A tyrosine sits on a beta strand of this target, in a patch it shares with several acidic side chains and small hydrophobic ones. The target is a DUF2283 domain-containing protein from Micrococcales, possibly just one domain of it, and the binder is an antibody Fv.

Target sequence: MSVPHVAIDTEADAAYVYLVPEIEDDEAAQSLVVEVPGGEITIDLDEEGRVLGFEIVGAAALLRPETLEDAEDVTD

Starting design: VH: QVQLQESGPGLVEPSGTLSLTCAVSGGSLNVLNYLTWVRQTPGTGLEWIGEIDYRGVTNYNPSLKSRVTISVDKSKNQFSLKLSSVIAADTAAYYCARGVSSRIPTSYWGQGTLVTVSS VL: DIQMTQSPSSLSASVGDRVSITCRASQNINNYLNWYQQKPGKAPKLLINAATNLQSGVPSRVSGSGSGTDFTLTISSLQSEDFATYYCQQFRNYPHTFGQGTKVEIK

Predicted starting complex, target first:
């Protein structure tokens, strides 16, 4: 898949912004949680401190509508 | 509909290894996932065993962590539990569960399978 | 480990009664608390996510409240299908511990 790529689960109100095509096992060496008024953003970093992607909890509040509309819907 | 189905031997001898597989249907394990094992006895109630998430990061209950391995096979849409060196106290109903967010880590549950540890 | 203590351990009630079940965390868990219903021989079913969020398909007579350390599940008018055991679970810190359960029985 091309990156950046956004996937959303509308029932969970959560999204993931991929900056790599796939996050492999043990590739995320550090994850940092940032609380914001509308939810939380988790920053996944590799061993070199480079960003792999973001988990966004509170996606409807934190992402602009056009971003949500273009996201791949992965709701179960 | 997402469905989870546990499978594995219902009887395990003491000191052996309990090995269970959870098959997921109606949803993919190639997406963002939080995959959990939980067990239950009348005496101890519900006990969280551990979790493996979309990063491949595992978190195990400290009470069990030296004996527990949770793993994922994305190509088979399955995840598994291994519990080594079992004792009678490990007799329980075992459940698998799946969520797609750190805020809803256990949205869908399997029906459970009873595992008995007995000689 | 964060200990989760439910009250009461059991209760007897009639159809139409209002019932409340409390759950107390040994330390602050913000709103990182789920409520589950379990009927005999079946898996737990998620009712309430994050203390207050009613899950799809759960009747509106079920509600959750609280934050921090004290949480309440309320069933405003008990129905026959509500006789079950109810569990709380925190998911702020690993391990994600459960309360011991509250059995709701028909009087």
């Amino acid at each position: 898949m091309s990156v950046p790529h956004v996937a959303i689960d509308t029932e969970a109100d959560a999204a993931y912004v991929y900056l790599v095509p796939e996050i492999e096992d043990d590739e995320a060496a550090q994850s940092l949680v940032v609380e914001v008024p509308g939810g939380e953003i988790t920053i996944d970093l590799d061993e070199e401190g480079r960003v792999l992607g973001f988990e966004i909890v509170g996606a409807a509040a934190l992402l602009r509508p056009e971003t949500l509309e273009d996201a791949e819907d992965v709701t179960d | 509909q997402v469905q989870l189905q546990e499978s594995g031997p219902g009887l395990v001898e003491p000191s052996g290894t309990l090995s269970l597989t959870c098959a997921v249907s109606g949803g993919s394990l190639n997406v963002l996932n939080y995959l959990t094992w939980v067990r239950q006895t009348p005496g101890t109630g519900l006990e969280w065993i551990g979790e493996i998430d979309y990063r491949g990061v595992t978190n195990y209950n400290p009470s069990l962590k030296s004996r527990v391995t949770i793993s994922v096979d994305k190509s088979k849409n399955q995840f598994s539990l291994k519990l080594s060196s079992v004792i009678a106290a490990d007799t329980a109903a075992y459940y698998c569960a799946r969520g797609v967010s750190s805020r809803i880590p256990t949205s869908y549950w399997g029906q459970g399978t009873l595992v008995t540890v007995s000689s | 480990d964060i200990q989760m203590t439910q009250s009461p351990s059991s209760l007897s009630a009639s159809v139409g009664d209002r019932v409340s079940i409390t759950c107390r965390a040994s330390q602050n868990i913000n709103n990182y608390l789920n409520w589950y219903q379990q009927k005999p021989g079946k898996a737990p079913k998620l009712l309430i996510n994050a203390a207050t969020n009613l899950q799809s398909g759960v009747p509106s007579r079920v509600s959750g409240s609280g934050s921090g350390t004290d949480f309440t599940l309320t069933i405003s008018s008990l129905q026959s299908e509500d006789f079950a055991t109810y569990y709380c679970q925190q998911f702020r810190n690993y391990p994600h511990t459960f309360g011991q359960g509250t059995k709701v029985e028909i009087k």

That tyrosine is the target's Y16. Numbering runs sequentially along each chain rather than following an antibody scheme, and binder residues are marked VH or VL. All structures and binding changes here are computed, and none is measured in the lab. Each design is compared with the reference, the best design so far, which at first is the starting design.

## VH positions 100 and 103

The starting design has no reliable pose, so its residues have no known contacts. Can I order V to P at position 100 and R to P at position 103, both in VH CDR-H3, without worrying about losing binding?

No, predicted binding drops, and the pose remains uncertain. Two prolines may restrict the loop's shape unhelpfully, but there are no contacts to test that idea against.

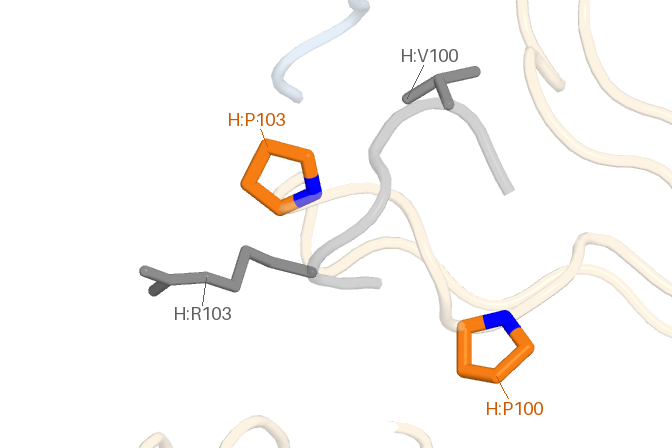
VH V to P at position 100 and R to P at position 103, with the old binder laid onto the new pose; close-ups show old side chains in gray, new ones in orange and target residues in blue, though none is near enough here. The close-ups each come from a single predicted structure, whose polar contacts are dashed; some don't hold up in repeat predictions, and the text doesn't count them.

## VH position 103 and VL position 32

Is a design with R to W at position 103 of VH and Y to I at position 32 of VL, in CDR-L1, a stronger or weaker binder than the reference? Neither old residue has a known partner.

Weaker, by prediction. The antibody still finds no dependable placement, so neither substitution can be singled out.

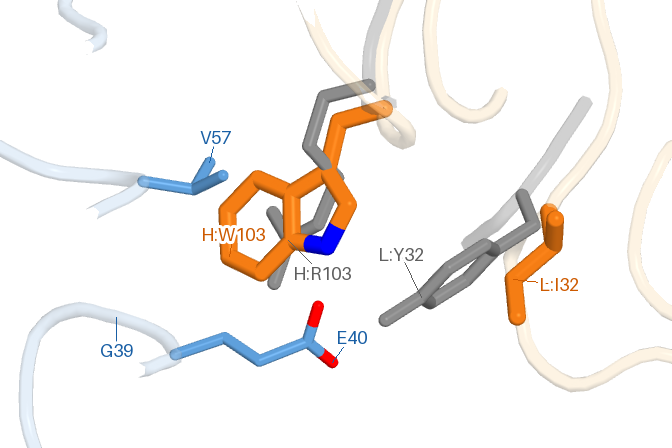
VH R to W at position 103 and VL Y to I at position 32, with target G39, E40 and V57.

## VH position 54

Is Y to Q at position 54 of VH, a CDR-H2 site with no established contacts, predicted to bind the target more strongly?

No, it is predicted to bind more weakly. Glutamine gives up a broad aromatic surface, but with the pose unresolved the cause is unclear.

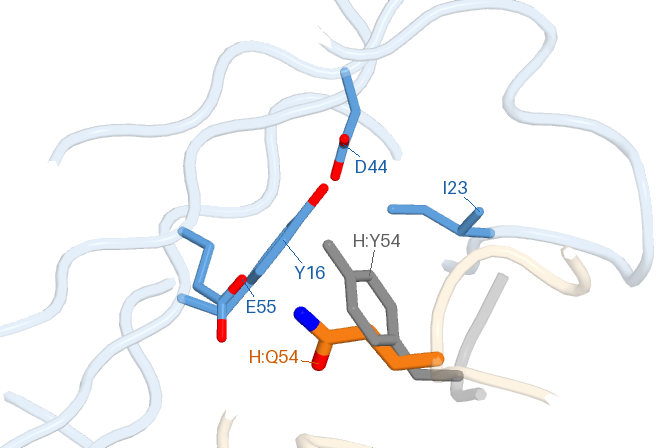
VH Y to Q at position 54, with target Y16, I23, D44 and E55.

## VH positions 32 and 55

VH L32 in CDR-H1 and VH R55 in CDR-H2 also have no assigned partners. Where does L to N at position 32 with R to V at position 55 belong: stronger binder, weaker binder or no change?

Weaker binder, as modelled, and again without a trustworthy pose. The pair removes a hydrophobic side chain and a positive charge, either of which might suit this acidic, partly hydrophobic target.

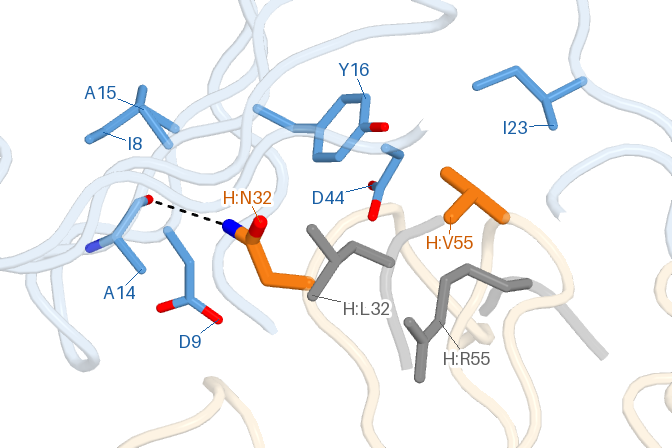
VH L to N at position 32 and R to V at position 55, with target residues including D9, A14, Y16 and D44.

## VH positions 32 and 103

Can I safely order VH L to N at position 32 together with R to Y at position 103, two sites whose contacts remain unknown?

No, binding is expected to fall, and no clear pose emerges. Both designs carrying VH N32 rank lower, although neither tests it alone.

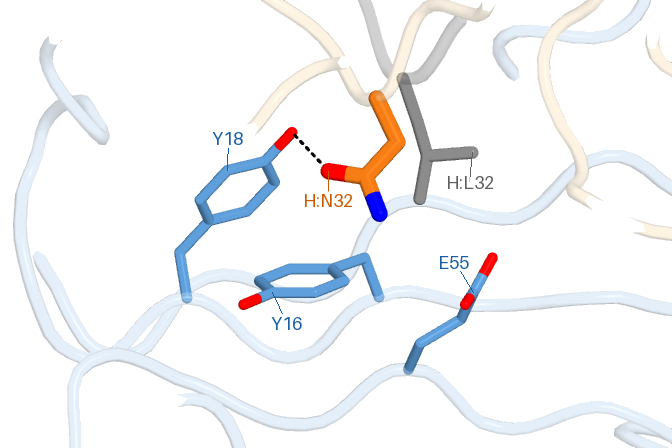
VH L to N at position 32, with target Y16, Y18 and E55.

## VH positions 102 and 107

Two serines in VH CDR-H3 have no known contacts. Do S to R at position 102 and S to A at position 107 make a stronger or weaker binder?

Much stronger, by prediction, and this design becomes the reference. A definite pose appears, with VH R102 lying against target V33 and making a backbone hydrogen bond to target E55. VH A107 has no lasting contact. A long, positive side chain plausibly suits this acidic sheet, but the alanine could help by shaping the loop, so the gain belongs to the pair.

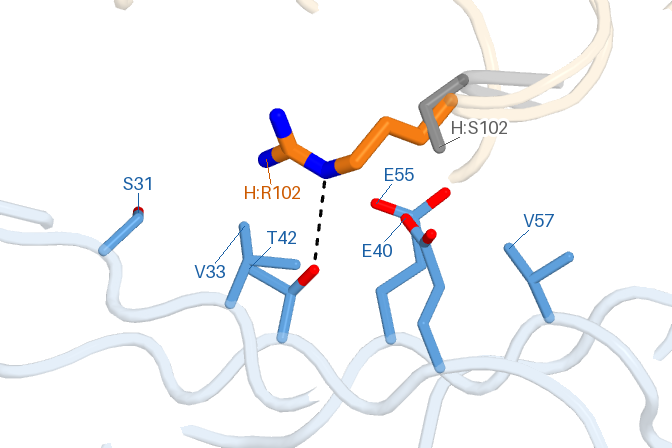
VH S to R at position 102, with target residues including V33, E40 and E55.

## VH positions 32 and 104

In the reference, VH L32 nestles against target D9, A14, A15 and E55, and VH I104 rests on target A12. Is L to I at position 32 with I to D at position 104 predicted to bind more strongly?

No, predicted binding is far weaker, and the pose shifts. VH I32 now meets target V57, while VH D104 holds no contact. Isoleucine's branching may fit the leucine's niche poorly, or the acidic target may repel the aspartate.

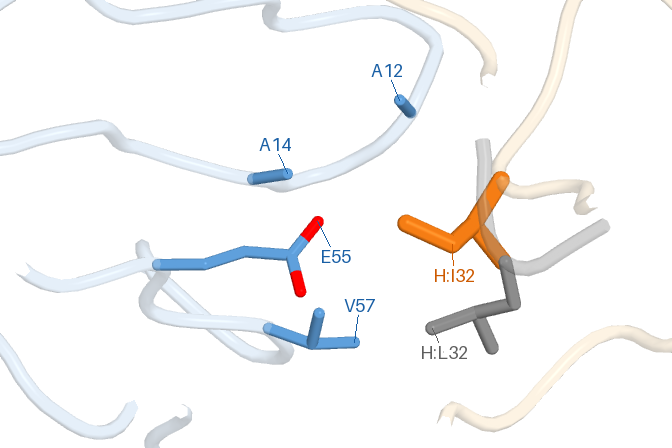
VH L to I at position 32, with the old binder laid onto the new pose and target A12, A14, E55 and V57.

## VH positions 30 and 108

VH N30 leans on target V74, and VH Y108 just grazes target D76. Do N to G at position 30 and Y to P at position 108 count as stronger, weaker or no change?

Much weaker, as computed. Neither new residue keeps a contact, and VH R55 leaves target I23. VH Y54 gains packing on target Y16 and hydrogen bonds to D44 and E55, without making up the loss. Glycine and proline both alter backbone preferences, so either loop may be disturbed.

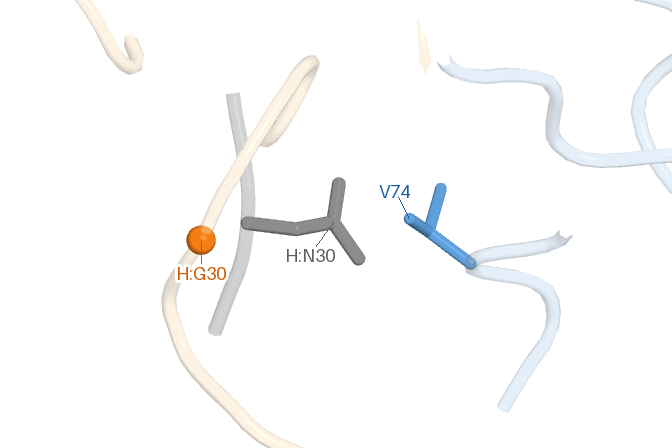
VH N to G at position 30, with target V74.

## VH position 31

VH V31 sits against the target's Y16 and Y18. Can I order V to M at position 31 without risking binding?

No, predicted binding falls sharply. The methionine keeps both tyrosines and reaches target I23, but VH R55 loses I23 and VH N30 loses target V74. The longer side chain seems to displace its neighbours, suggesting that this spot suits a compact residue.

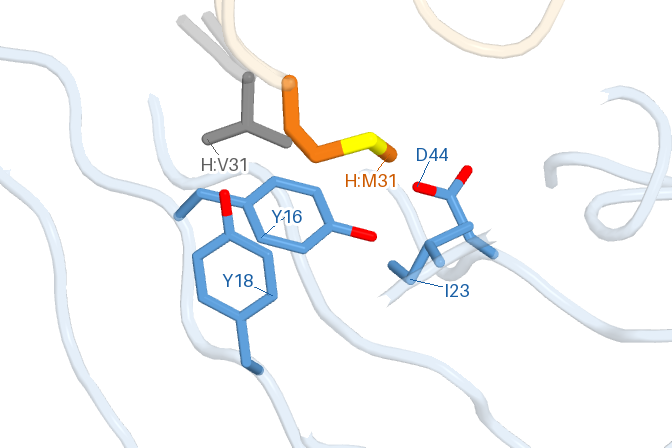
VH V to M at position 31, with target Y16, Y18, I23 and D44.

## VH position 104

Does I to R at position 104 of VH, where the isoleucine touches target A12, give a stronger or weaker binder?

Neither: it is predicted to be about on par, and the reference stays. The arginine keeps A12 and forms a salt bridge with target E11. VH Y108 also hydrogen-bonds to E11, and VH V100 meets target D9. These additions bring no clear gain, perhaps because water competes for the polar groups.

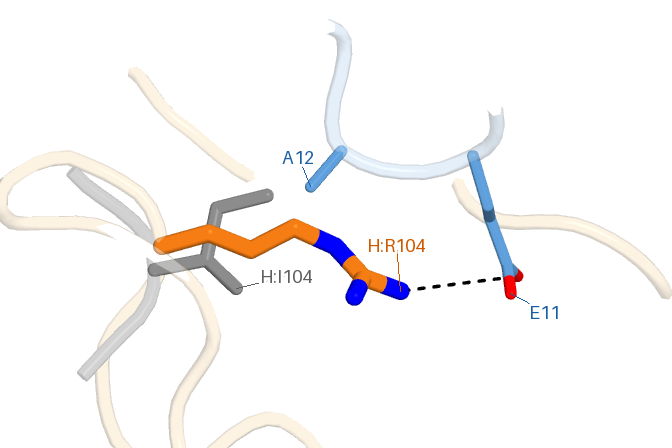
VH I to R at position 104, with target E11 and A12.

## VH positions 30 and 34

VH N30 contacts target V74, and VH Y34 hydrogen-bonds to target E55. Is N to W at position 30 with Y to K at position 34 expected to bind more strongly?

No, it is expected to bind far more weakly. The tryptophan spreads over target A7, A15, Y16 and V74, but the lysine finds no stable partner despite its favorable charge. The lost hydrogen bond or crowding by the tryptophan could be responsible.

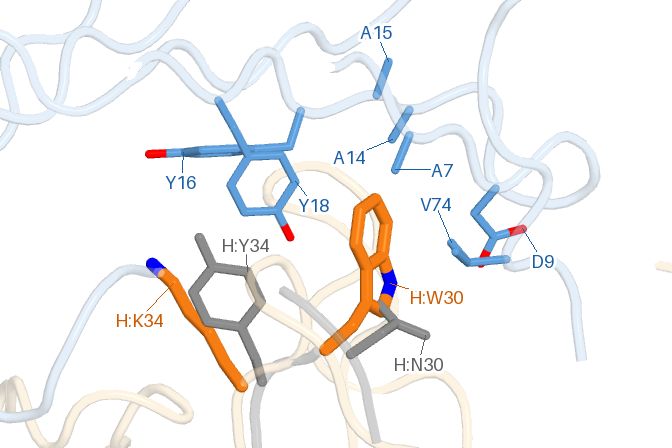
VH N to W at position 30 and Y to K at position 34, with target residues including A7, A15, Y16 and V74.

## VH position 57

VH V57, in CDR-H2, only brushes target A28. Which bin fits V to I at position 57: stronger, weaker or no change?

Stronger, by prediction, and it becomes the reference. The isoleucine lies along target A28, A29, Q30 and S31, and VL Y32 gains contact with target E35. One extra carbon appears to close a gap while preserving valine's branched shape.

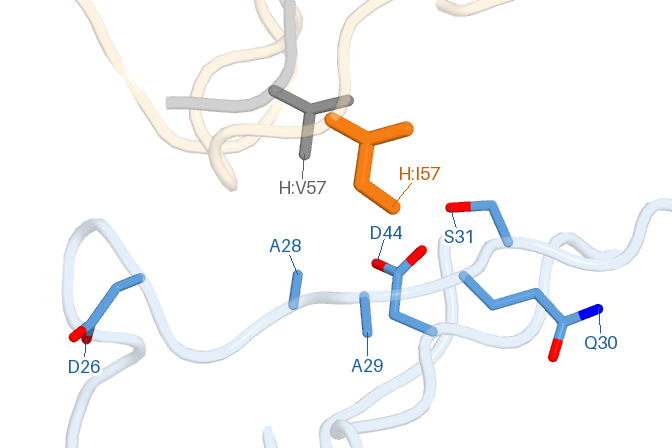
VH V to I at position 57, with target residues including A28, A29, Q30 and S31.

## VH position 55

VH R55 presses against target Y16, I23 and D44 and forms salt bridges with D44 and E55. Can I order R to H at position 55 without losing binding?

Yes, predicted binding holds about steady, and the reference is kept. The histidine hydrogen-bonds to target Y16 and D44 and touches I23 and A28. VH Y108 gains a hydrogen bond to target D76, while VH I57 loses target A29. Hydrogen bonds can apparently stand in for the salt bridges here.

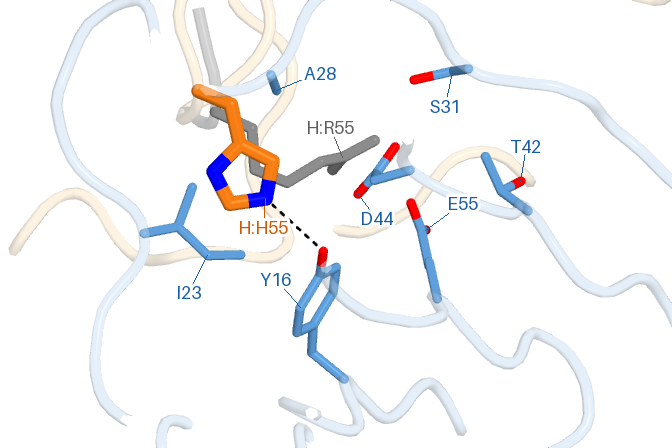
VH R to H at position 55, with target residues including Y16, I23, D44 and E55.

## VH position 30 and VL position 92

VH N30 rests on target V74, and VL R92, in CDR-L3, forms a salt bridge with target E35. Do VH N to D at position 30 and VL R to A at position 92 strengthen or weaken binding?

They weaken it greatly in the prediction, and the pose becomes unreliable. Both make the antibody more negative against an acidic target, and the alanine cannot form the salt bridge. Their separate effects are unknown.

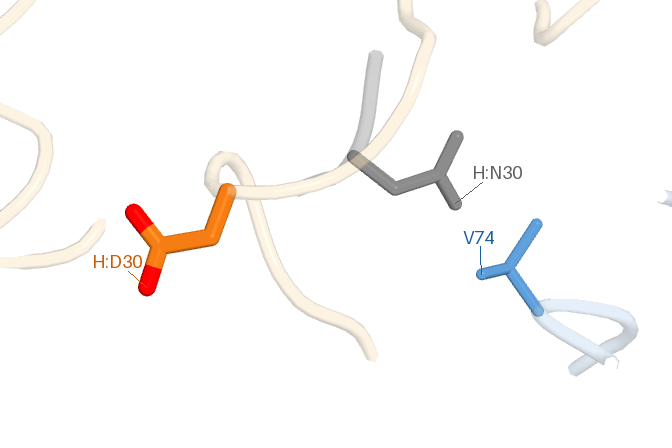
VH N to D at position 30, with the variant laid onto the earlier design's pose and target V74.

## VH positions 102 and 108

In the present reference, VH R102 touches target V33, forms a salt bridge with E40 and makes a backbone hydrogen bond to E55. VH Y108 skims target D76. Is R to K at position 102 with Y to H at position 108 predicted to bind more strongly?

No, the prediction is comparable, so the reference stands. The lysine keeps the E40 salt bridge, touches target V57 and hydrogen-bonds to T42, while the histidine still skims D76. VH R55 gains a hydrogen bond to target S31 but loses Y16, and VH L32 loses target Y16 and E55. Either long, positive side chain seems to serve at position 102.

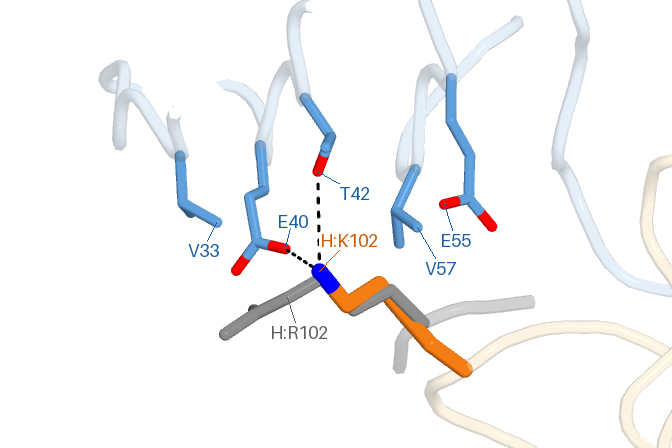
VH R to K at position 102, with target V33, E40, T42, E55 and V57.

## VH positions 28 and 103

VH S28, in CDR-H1, has no regular partner, and VH R103 lies on target V57. Are S to L at position 28 and R to M at position 103 best classed as stronger, weaker or no change?

Stronger, as modelled, and this is the new reference. The methionine covers target E40 and V57, the leucine lightly touches target D76, and VH Y108 gains a hydrogen bond to D76. The arginine had no salt bridge, so an uncharged chain may sit more comfortably on the valine. Neither substitution is tested alone, however.

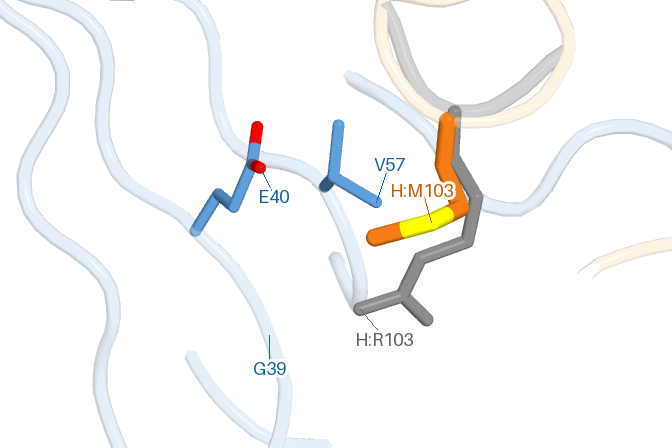
VH R to M at position 103, with target G39, E40 and V57.

## VH positions 57 and 103

VH I57 contacts target A28, A29 and Q30, and VH M103 contacts target E40 and V57. Can I order I to V at position 57 with M to L at position 103 and keep binding?

No, binding is predicted to drop. The leucine retains both partners, but the valine reaches only A28, and VH Y108 loses its hydrogen bond to target D76. A new backbone hydrogen bond from VH R55 to target A28 and contact between VH K74 and target D25 do not compensate. The result agrees with the earlier preference for isoleucine at 57, though the leucine may contribute.

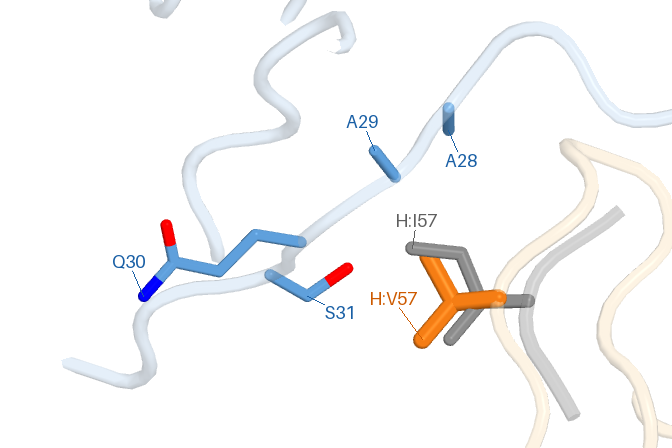
VH I to V at position 57, with target A28, A29, Q30 and S31.

## VH positions 30 and 102

VH N30 sits on target V74, while VH R102 engages target V33, E40 and E55. Is N to I at position 30 with R to V at position 102 stronger or weaker than the reference?

Far weaker, by prediction, with no dependable pose left. Valine has neither the reach nor the charge to pair with E40. Yet every design that replaces VH N30 also does badly, always alongside another substitution, so either change could be the cause.

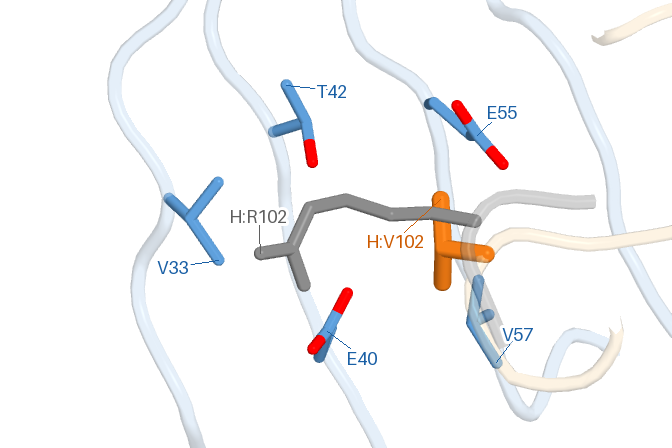
VH R to V at position 102, with the variant laid onto the earlier design's pose and target V33, E40, T42, E55 and V57.

## What this target wants

The best design overall carries five VH substitutions: S to L at position 28, V to I at position 57, S to R at position 102, R to M at position 103 and S to A at position 107. It is predicted to bind far better than the start, with a confidently modelled interface.

Its sequence: VH: QVQLQESGPGLVEPSGTLSLTCAVSGGLLNVLNYLTWVRQTPGTGLEWIGEIDYRGITNYNPSLKSRVTISVDKSKNQFSLKLSSVIAADTAAYYCARGVSRMIPTAYWGQGTLVTVSS VL: DIQMTQSPSSLSASVGDRVSITCRASQNINNYLNWYQQKPGKAPKLLINAATNLQSGVPSRVSGSGSGTDFTLTISSLQSEDFATYYCQQFRNYPHTFGQGTKVEIK

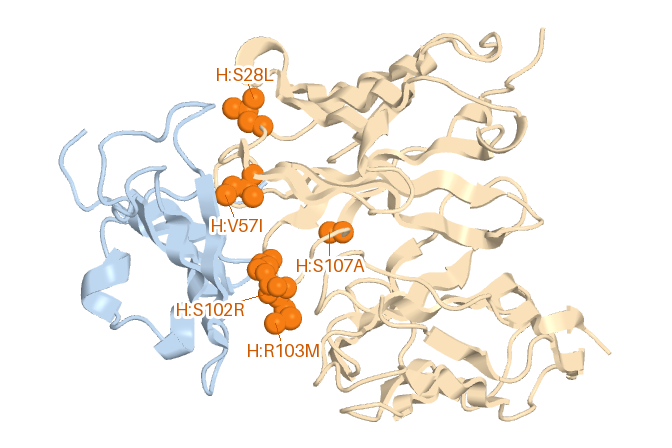
The whole final complex, with the target in pale blue, the binder in pale orange and side chains that differ from the start as orange spheres.

The predictions favor a long, positive side chain at VH 102, arginine or lysine, facing target E40. Other acidic target residues are met by salt bridges: D44 and E55 by VH R55, D25 by VH K74, D76 by VH R98 and E35 by VL R92. VH Y34, VH Y108, VL N30 and VL Y32 add hydrogen bonds to acidic partners. More salt bridges are not automatically better, since histidine at VH 55 and arginine at VH 104 each leave predicted binding about the same.

The hydrophobic contacts seem to depend on close fit. The predictions favor compact valine at VH 31 against target Y16 and Y18, and isoleucine at VH 57 along target A28 to Q30. With less certainty, because the evidence comes from paired substitutions, they favor leucine at VH 32 beside target A14 and A15, methionine at VH 103 over target V57, and keeping VH N30 and Y34.

They argue against lengthening VH 31 to methionine or shortening VH 57 to valine. More tentatively, they also argue against prolines in CDR-H3, a short, uncharged residue at VH 102, and added negative charge facing this acidic surface.